# Substitutions in a minibinder against a phage tail protein

A tryptophan stood out from a largely helical site on the target, a phage tail protein from Enterobacterales, with a second tryptophan one turn along the same helix. The binder was a helical protein of 81 residues. All structures and binding effects described here came from computation, and none was measured.

Target sequence: MAKKDLRSLAIAPRAGFRHKTVVVPEWDGATVILREASSGAWLRWREVAVKGEANPDETVKASIEDQITNNILADVTLFVDVLLDESGLQAFSNEDIPLVAESYGPVHARLLKEALDLSKQDIETAEKK

Starting binder: SELERRAQRLYMRILEFQDFGEDILRENRDKGLSDEALAAEIEDRITERYGSEADDPDDFRIQVNRAVAQVIFDRQLLERQ

The two are predicted to dock like this:
């Protein structure tokens, strides 16, 4: 059995992250691995969320539809980060965000919530301190 | 990092505002409000309940706007039948 080198172990998508394997019945029983979101993904999420609200000219408030679109786009930045195929490789890249956003729905939202729940205890503990 | 933790806290408050907004949606279900009127009502109620506790007005505005839009989106999905 080939010994994995340190470089490969350190950069693997799930290395150092909590993760769990999930079967998705709506996707013909596909098996995926969910991991907690990376620091980069959280920063990208916030950047999208802030950009959707930042309008220095104050010329037009975003419509409800534009805000819904921005909500989806921001959540997709987290979703592509946390969703791995059963081999442990990211199923989507950041370049796929617009495509995934077009089809983002209840199953995607459920999977994202499950992934974010992997970190929930740590977030709640940090807030109390 | 501190920026990551701020983003996580911002997200968690959005979820809290969404839960509250869903209660407001239920209170107003049979009033026939437009999406815009319902959104304004939810925004006013969130601001009344949580606005005095806001640490950062820019973060609060982001949180409210995202939560309101999500509640409206959920309503639209339910009406789609």
């Amino acid at each position: 059995m080939a010994k994995k080198d340190l470089r490969s172990l350190a950069i693997a998508p799930r290395a150092g992250f909590r993760h769990k394997t999930v079967v998705v019945p709506e996707w013909d029983g596909a098996t995926v691995i969910l991991r907690e979101a990376s620091s980069g993904a959280w920063l990208r999420w916030r950047e999208v969320a802030v950009k959707g609200e930042a309008n220095p000219d104050e010329t037009v408030k975003a419509s409800i539809e534009d805000q819904i679109t921005n909500n989806i786009l921001a959540d997709v930045t987290l979703f592509v980060d946390v969703l791995l195929d059963e081999s442990g490789l990211q199923a989507f890249s950041n370049e796929d965000i617009p495509l995934v956003a077009e089809s983002y729905g209840p199953v995607h939202a459920r999977l994202l919530k499950e992934a974010l729940d992997l970190s929930k205890q740590d977030i709640e503990t940090a807030e109390k301190k | 990092s501190e920026l990551e933790r701020r983003a996580q806290r911002l997200y968690m408050r959005i979820l809290e505002f969404q839960d509250f907004g869903e209660d407001i949606l239920r209170e107003n279900r049979d009033k026939g409000l437009s999406d815009e009127a319902l959104a304004a009502e939810i925004e006013d109620r969130i601001t009344e309940r949580y606005g005095s506790e806001a640490d950062d007005p820019d973060d609060f505005r982001i949180q409210v706007n995202r939560a309101v839009a999500q509640v409206i989106f959920d309503r639209q999905l339910l009406e789609r039948q």

In the starting model, the binder's first helix lay against target Trp42 and Trp45. Its third helix ran past target Glu53 and along the stretch from Ile64 to Asp75. Each candidate carried binder substitutions and was compared with the parent, the best design up to that point.

## Arg9Thr+Tyr11Ile

Arg9Thr+Tyr11Ile was assessed and predicted to underperform the parent, so it was dropped. Binder Tyr11 had lain against target Trp42, Trp45, Leu78 and Leu116, whereas isoleucine reached only Trp42 and Leu116. Thr9 lost the arginine's contact with target Glu127, and the pose shifted. Poorer filling of the hydrophobic patch was a plausible cause, though either substitution could have contributed.

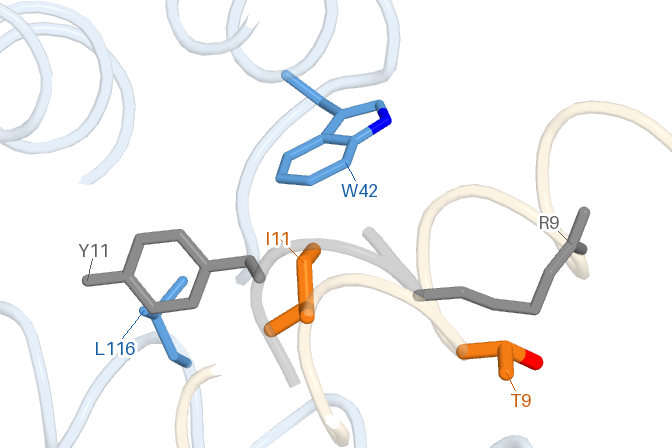
Arg9Thr+Tyr11Ile near target Trp42 and Leu116, with the old binder laid onto the new pose, old side chains gray, new ones orange and target residues blue. In every panel, a dashed line is a polar contact in that particular model; the text counts only contacts that most of the models share.

## Ala7Val

Ala7Val left predicted affinity about where it was, and the parent stayed. Valine sat against target Trp42, Trp45 and Arg46 just as alanine had. There seemed to be room for the extra methyl groups, but they found no new partner.

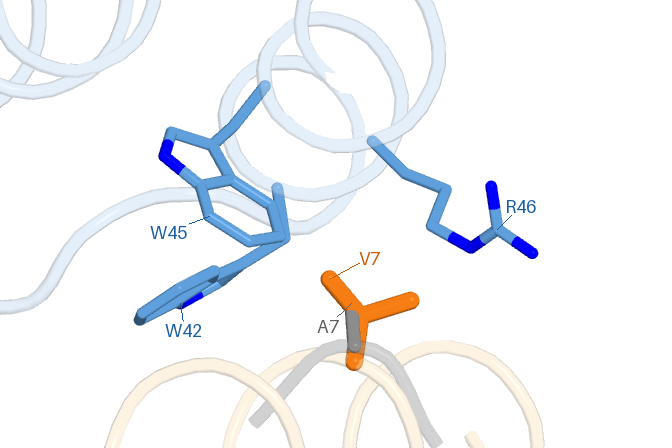
Ala7Val beside target Trp42, Trp45 and Arg46.

## Phe73Trp

According to the prediction, Phe73Trp made the binder better at holding the target, and it became the parent. On the third helix, tryptophan kept phenylalanine's contacts with target Ile68 and Ile72 and extended to Gly105. Binder Leu77 also met target Pro106. The larger ring probably helped by covering more nonpolar surface, out to the neighboring loop.

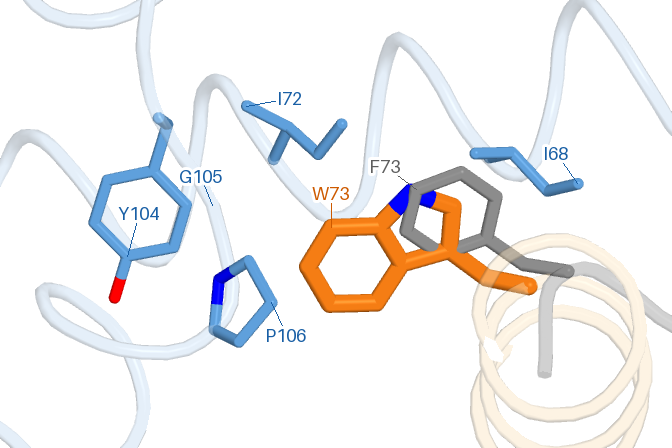
Phe73Trp with target Ile68, Ile72, Tyr104, Gly105 and Pro106.

## Leu3Phe+Ile72Met

Leu3Phe+Ile72Met fell far short of the parent in the prediction and was discarded. Phe3 pressed against target Trp42 and Leu43, where leucine had only grazed Leu43. Binder Ile72 had nestled against target Ile64 and Ile68, but methionine merely brushed Ile64. The pose moved as well. Either the new ring or the lost packing could have been responsible.

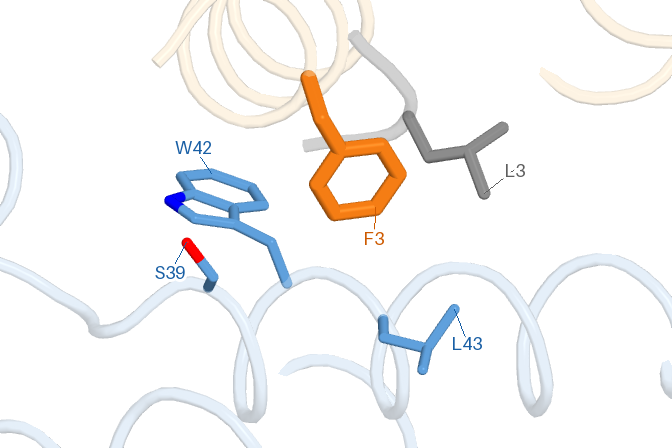
Leu3Phe beside target Ser39, Trp42 and Leu43.

## Asn65Thr

Asn65Thr had little effect on predicted affinity and was not kept. Threonine preserved the hydrogen bond to target Glu53 and added contact with Gln67. Either small hydrogen-bond donor apparently suited this spot on the third helix.

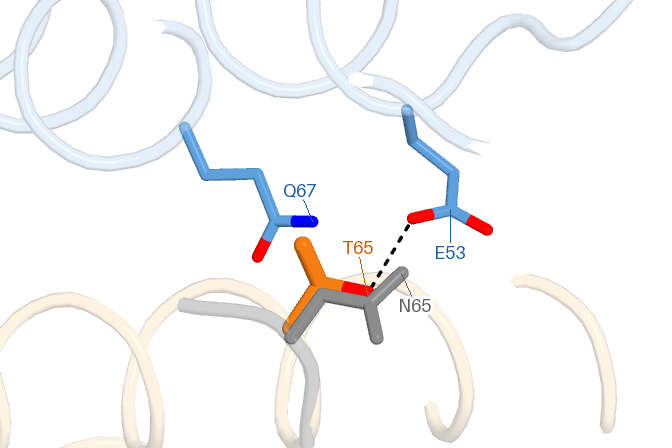
Asn65Thr with target Glu53 and Gln67.

## Glu4Ser+Tyr11Val

The prediction had Glu4Ser+Tyr11Val holding the target less well, so the parent remained. Ser4 still touched target Ser39 but lost glutamate's hydrogen bond to it and the contact with Trp42. Val11 reached both target tryptophans but neither Leu78 nor Leu116. A shortened residue 11 again looked costly, although its effect was not isolated.

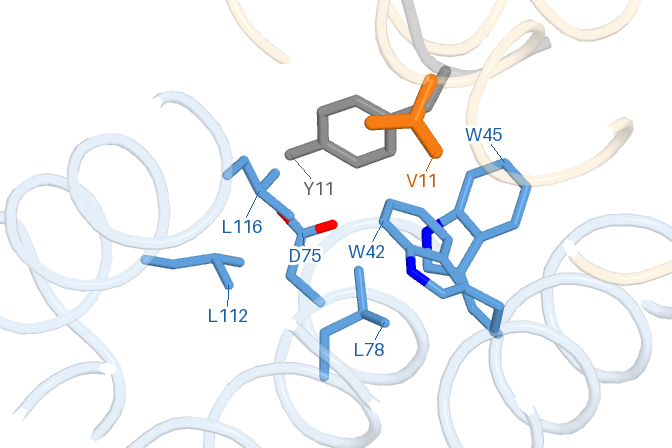
Tyr11Val among target Trp42, Trp45, Asp75, Leu78 and Leu116.

## Leu3Glu

Leu3Glu was predicted to perform like the parent and was set aside. Leucine and glutamate alike only skimmed target Leu43. This position near the start of the first helix was probably too peripheral for the added charge to matter.

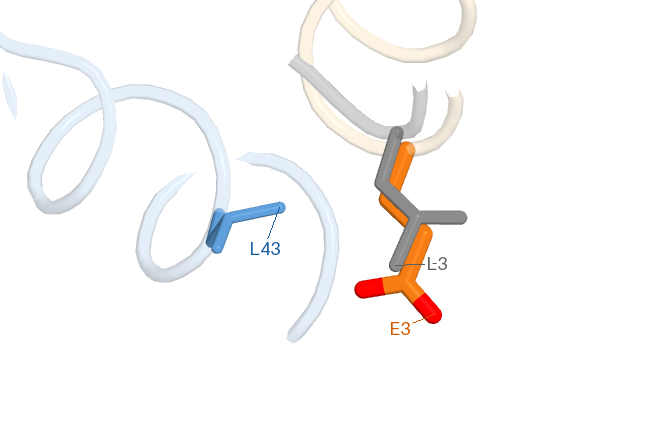
Leu3Glu near target Leu43.

## Ile62Asn+Arg66Thr

Ile62Asn+Arg66Thr left computed affinity essentially as it was, and the parent stood. Asn62 kept contact with target Glu53 but lost Val50. Binder Arg66 had lain along target Trp45, Ala49 and Asn71 and hydrogen-bonded to Asn70 and Asn71. Threonine retained only the bond from its backbone to Asn71. Binder Arg61 and Asn65 also lost their polar links to target Glu53. The contacts did not explain why so much could go at no evident cost.

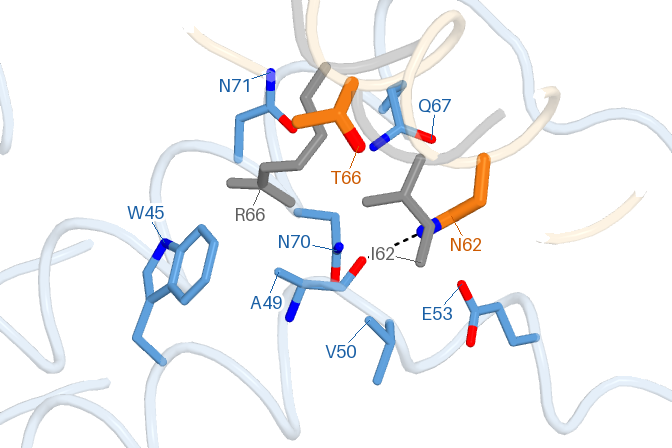
Ile62Asn+Arg66Thr with target Trp45, Ala49, Val50, Glu53, Asn70 and Asn71.

## Ala39Gly

In the model, Ala39Gly made the binder no better or worse at holding the target, and it was not adopted. Both residues, on the second helix, had only glancing contact with target Ile64, so removing the methyl group presumably sacrificed little.

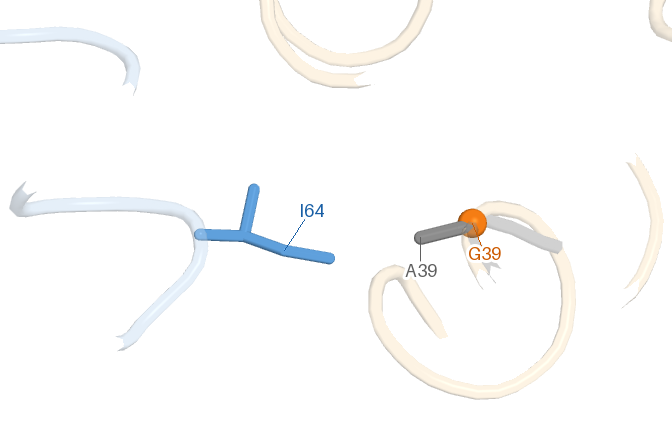
Ala39Gly near target Ile64.

## Glu4Ile+Ile62Tyr

Glu4Ile+Ile62Tyr was predicted to underperform the parent and was dropped. Ile4 gave up the hydrogen bond to target Ser39 while touching Ser39, Trp42 and Leu43. Tyr62 stayed against target Glu53 and traded Val50 for Ala49. Binder Ala7 lost target Trp42, and binder Asn65 lost its bond to Glu53. Bulk at either position may have disturbed the neighbors.

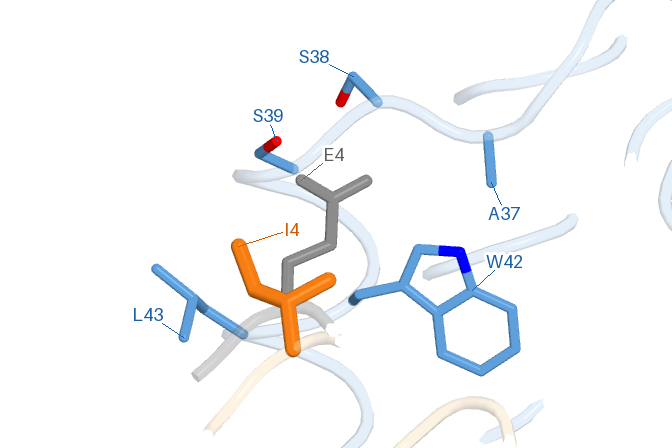
Glu4Ile beside target Ser39, Trp42 and Leu43.

## Arg5Met+Gln8Glu

Predicted affinity hardly moved with Arg5Met+Gln8Glu, so the parent stayed. Binder residue 5 had no lasting target contact in either form. Glu8 remained against target Trp42, but both it and binder Met12 lost Ile123, suggesting that this edge of the site contributed little.

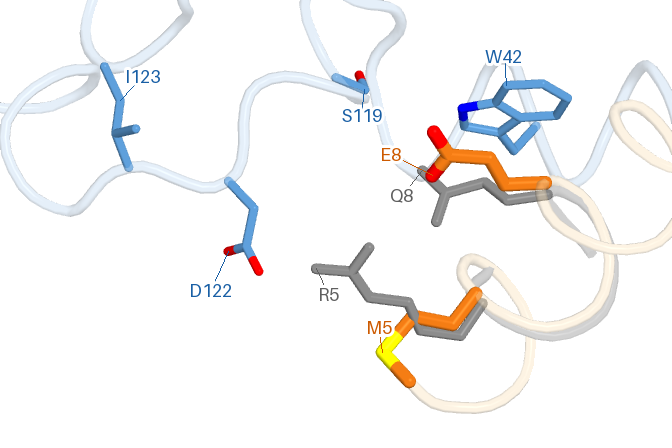
Arg5Met+Gln8Glu with target Trp42, Ser119, Asp122 and Ile123.

## Gln8Leu+Tyr11Met

According to the prediction, Gln8Leu+Tyr11Met loosened the binder's hold, and it was discarded. Leu8 kept target Ile123 but exchanged Trp42 for Ser119. Met11 touched the target tryptophans while missing Leu78 and Leu116. A flexible hydrophobic chain seemed a poor stand-in for tyrosine's broad ring, though Leu8 may have shared the cost.

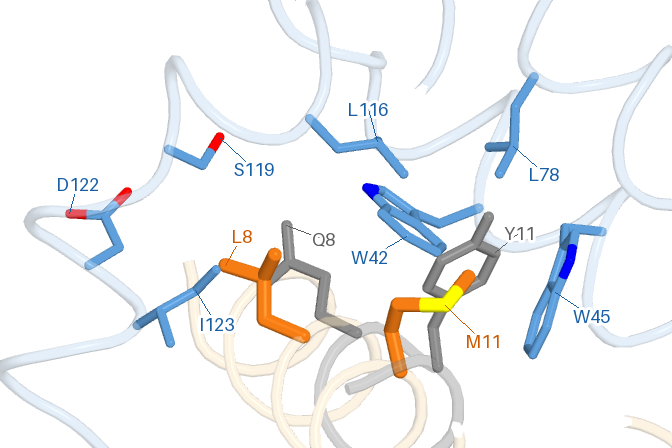
Gln8Leu+Tyr11Met with target Trp42, Trp45, Leu78, Leu116, Ser119 and Ile123.

## Leu3Glu+Tyr11Glu

Leu3Glu+Tyr11Glu came out behind the parent in the prediction and was not kept. Glu3 rested more firmly on target Leu43. Glu11 kept target Trp42 and Leu116 and hydrogen-bonded to Ser119, but lost Trp45 and Leu78. Binder Glu4 also came away from the target. Since Leu3Glu alone had been neutral, the evidence pointed to Tyr11Glu, probably because it removed the ring and placed a charge on a hydrophobic patch.

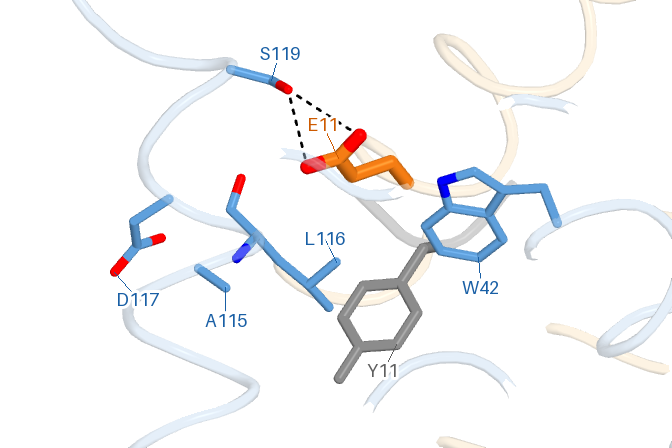
Tyr11Glu near target Trp42, Leu116 and Ser119, with the old binder laid onto the new pose.

## Ala69Val

Ala69Val left modelled affinity much the same, and the parent remained. Valine kept alanine's contacts with target Gln67 and Ile68 and added Asn71. Nearby, binder Ile72 lost target Ile68, and binder Arg66 lost its bond to the backbone of target Asn71, so gains and losses may have cancelled.

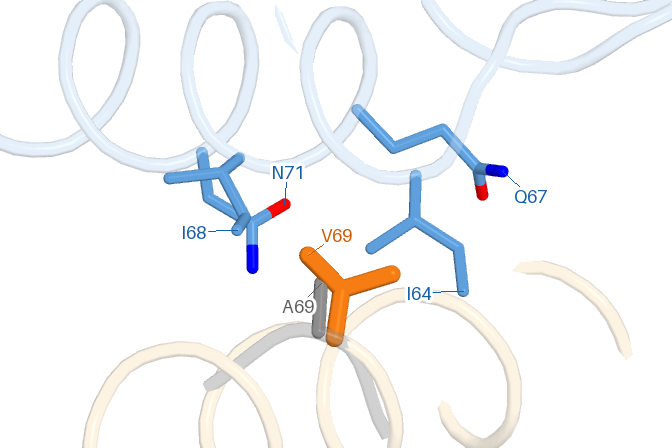
Ala69Val with target Ile64, Gln67, Ile68 and Asn71.

## Glu4Ala+Leu10Val

The prediction had Glu4Ala+Leu10Val holding the target better, and it became the parent. Ala4 sat against target Ser39 and Leu43, without glutamate's hydrogen bond to Ser39 or its contact with Trp42. Val10 rested on target Trp45 as leucine had. Binder Tyr11 gained a hydrogen bond to target Asp75, and binder Arg66 one to the backbone of Asn70.

Smaller side chains may have let the first helix seat more comfortably, but neither substitution was tested alone. The Asp75 bond was an unlikely sole explanation, having also appeared in neutral and poorer candidates.

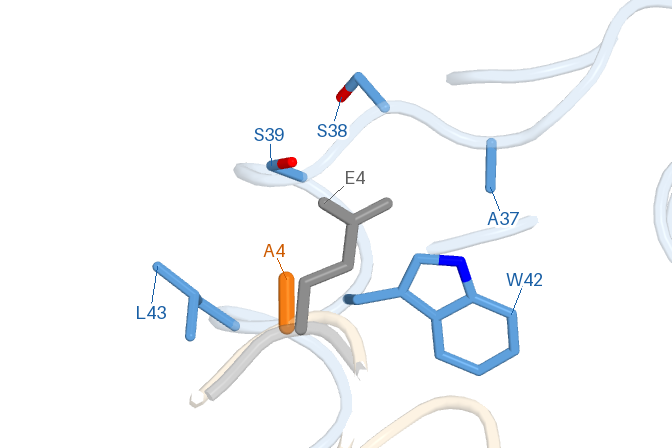
Glu4Ala beside target Ser39, Trp42 and Leu43.

## Gln8Asp

Gln8Asp was predicted to perform on a par with the parent and was set aside. Aspartate stayed on target Trp42, lost Ile123 and formed a salt bridge with Lys120. Exposed salt bridges often yield little because water competes for both charges, which may have applied here.

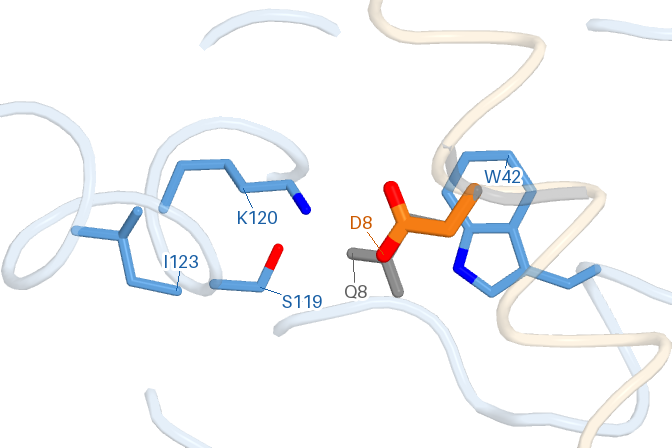
Gln8Asp with target Trp42, Ser119, Lys120 and Ile123.

## Ala4Lys+Val10Arg

Ala4Lys+Val10Arg weakened predicted affinity and was dropped. Lys4 left target Ser39 and Leu43 for a salt bridge with Glu36. Arg10 still touched target Trp45 but brought its positive charge close to Arg46. Binder Ala7 lost both Trp45 and Arg46. Repulsion, added length or both may have unseated the first helix.

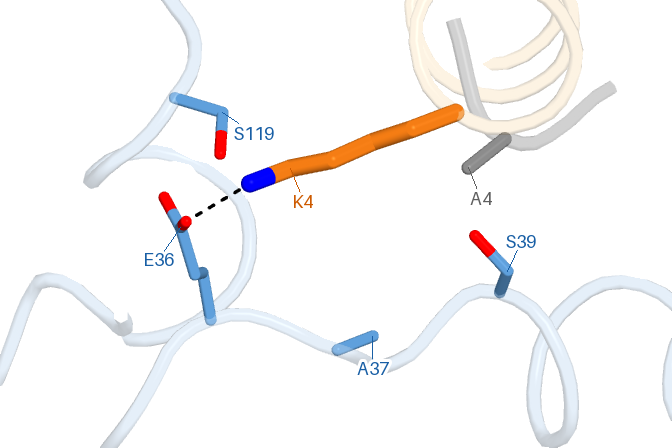
Ala4Lys near target Glu36, Ala37, Ser39 and Ser119, with the old binder laid onto the new pose.

## Asp30Gly

According to the prediction, Asp30Gly neither tightened nor loosened the binder's hold, so the parent stayed. The position lay in a binder loop and made no sustained target contact with either residue, consistent with the lack of effect.

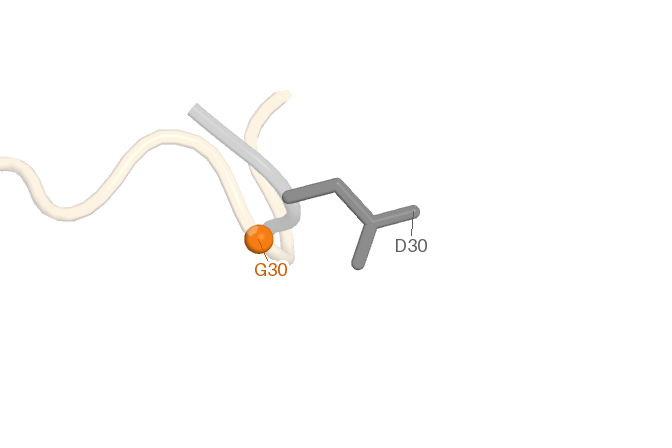
Asp30Gly, with no target residue close enough to be drawn.

## Arg66Gln+Trp73Asn

Arg66Gln+Trp73Asn roughly matched the parent in the prediction and was not adopted. Gln66 still hydrogen-bonded to target Asn70 and Asn71 but lost Ala49 and the bonds involving backbone atoms. Asn73 kept target Ile68 and lost Ile72 and Gly105. The contacts did not account for this tolerance, which tempered the earlier case for a large ring at position 73.

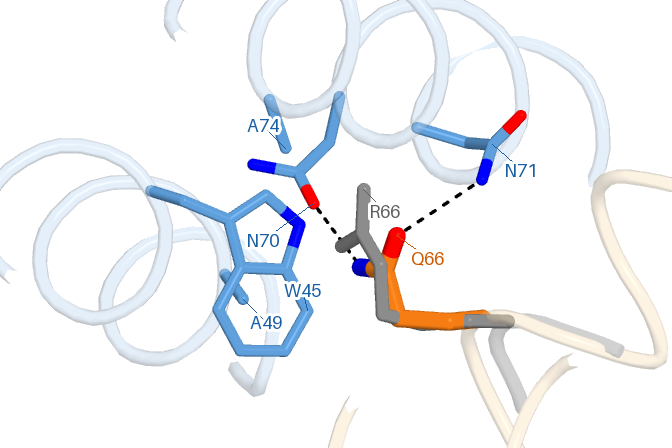
Arg66Gln with target Trp45, Ala49, Asn70, Asn71 and Ala74.

## The final design and the target's preferences

The best design overall carried Glu4Ala+Leu10Val+Phe73Trp. It was predicted to bind far better than the starting binder, with a confidently modelled interface.

Final binder: SELARRAQRVYMRILEFQDFGEDILRENRDKGLSDEALAAEIEDRITERYGSEADDPDDFRIQVNRAVAQVIWDRQLLERQ

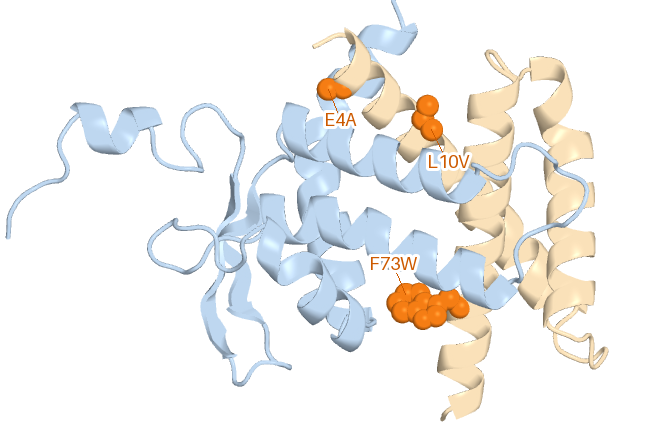
The final complex, with the target in pale blue, the binder in pale orange and the side chains that differ from the start as orange spheres.

The predictions most consistently favored tyrosine at binder position 11, where it spanned target Trp42, Trp45, Leu78 and Leu116 and could hydrogen-bond to Asp75. Every candidate replacing it fared worse, although each carried another substitution. Around it, they favored compact nonpolar residues: alanine at 4 together with valine at 10, and alanine or valine at 7.

On the third helix, they favored tryptophan over phenylalanine at 73, against target Ile68, Ile72 and Gly105, though asparagine was tolerated alongside Gln66. Keeping binder Ile72 against target Ile64 and Ile68 looked prudent. Position 65 accepted either small donor toward target Glu53, while 8, 66 and 69 allowed some latitude. Extra contacts or salt bridges did not reliably help.

The predictions argued against aliphatic or acidic residues at 11, long positive side chains at 4 and 10 together, and Ile4 paired with Tyr62. They also disfavored Phe3 paired with Met72, which brought the steepest predicted loss.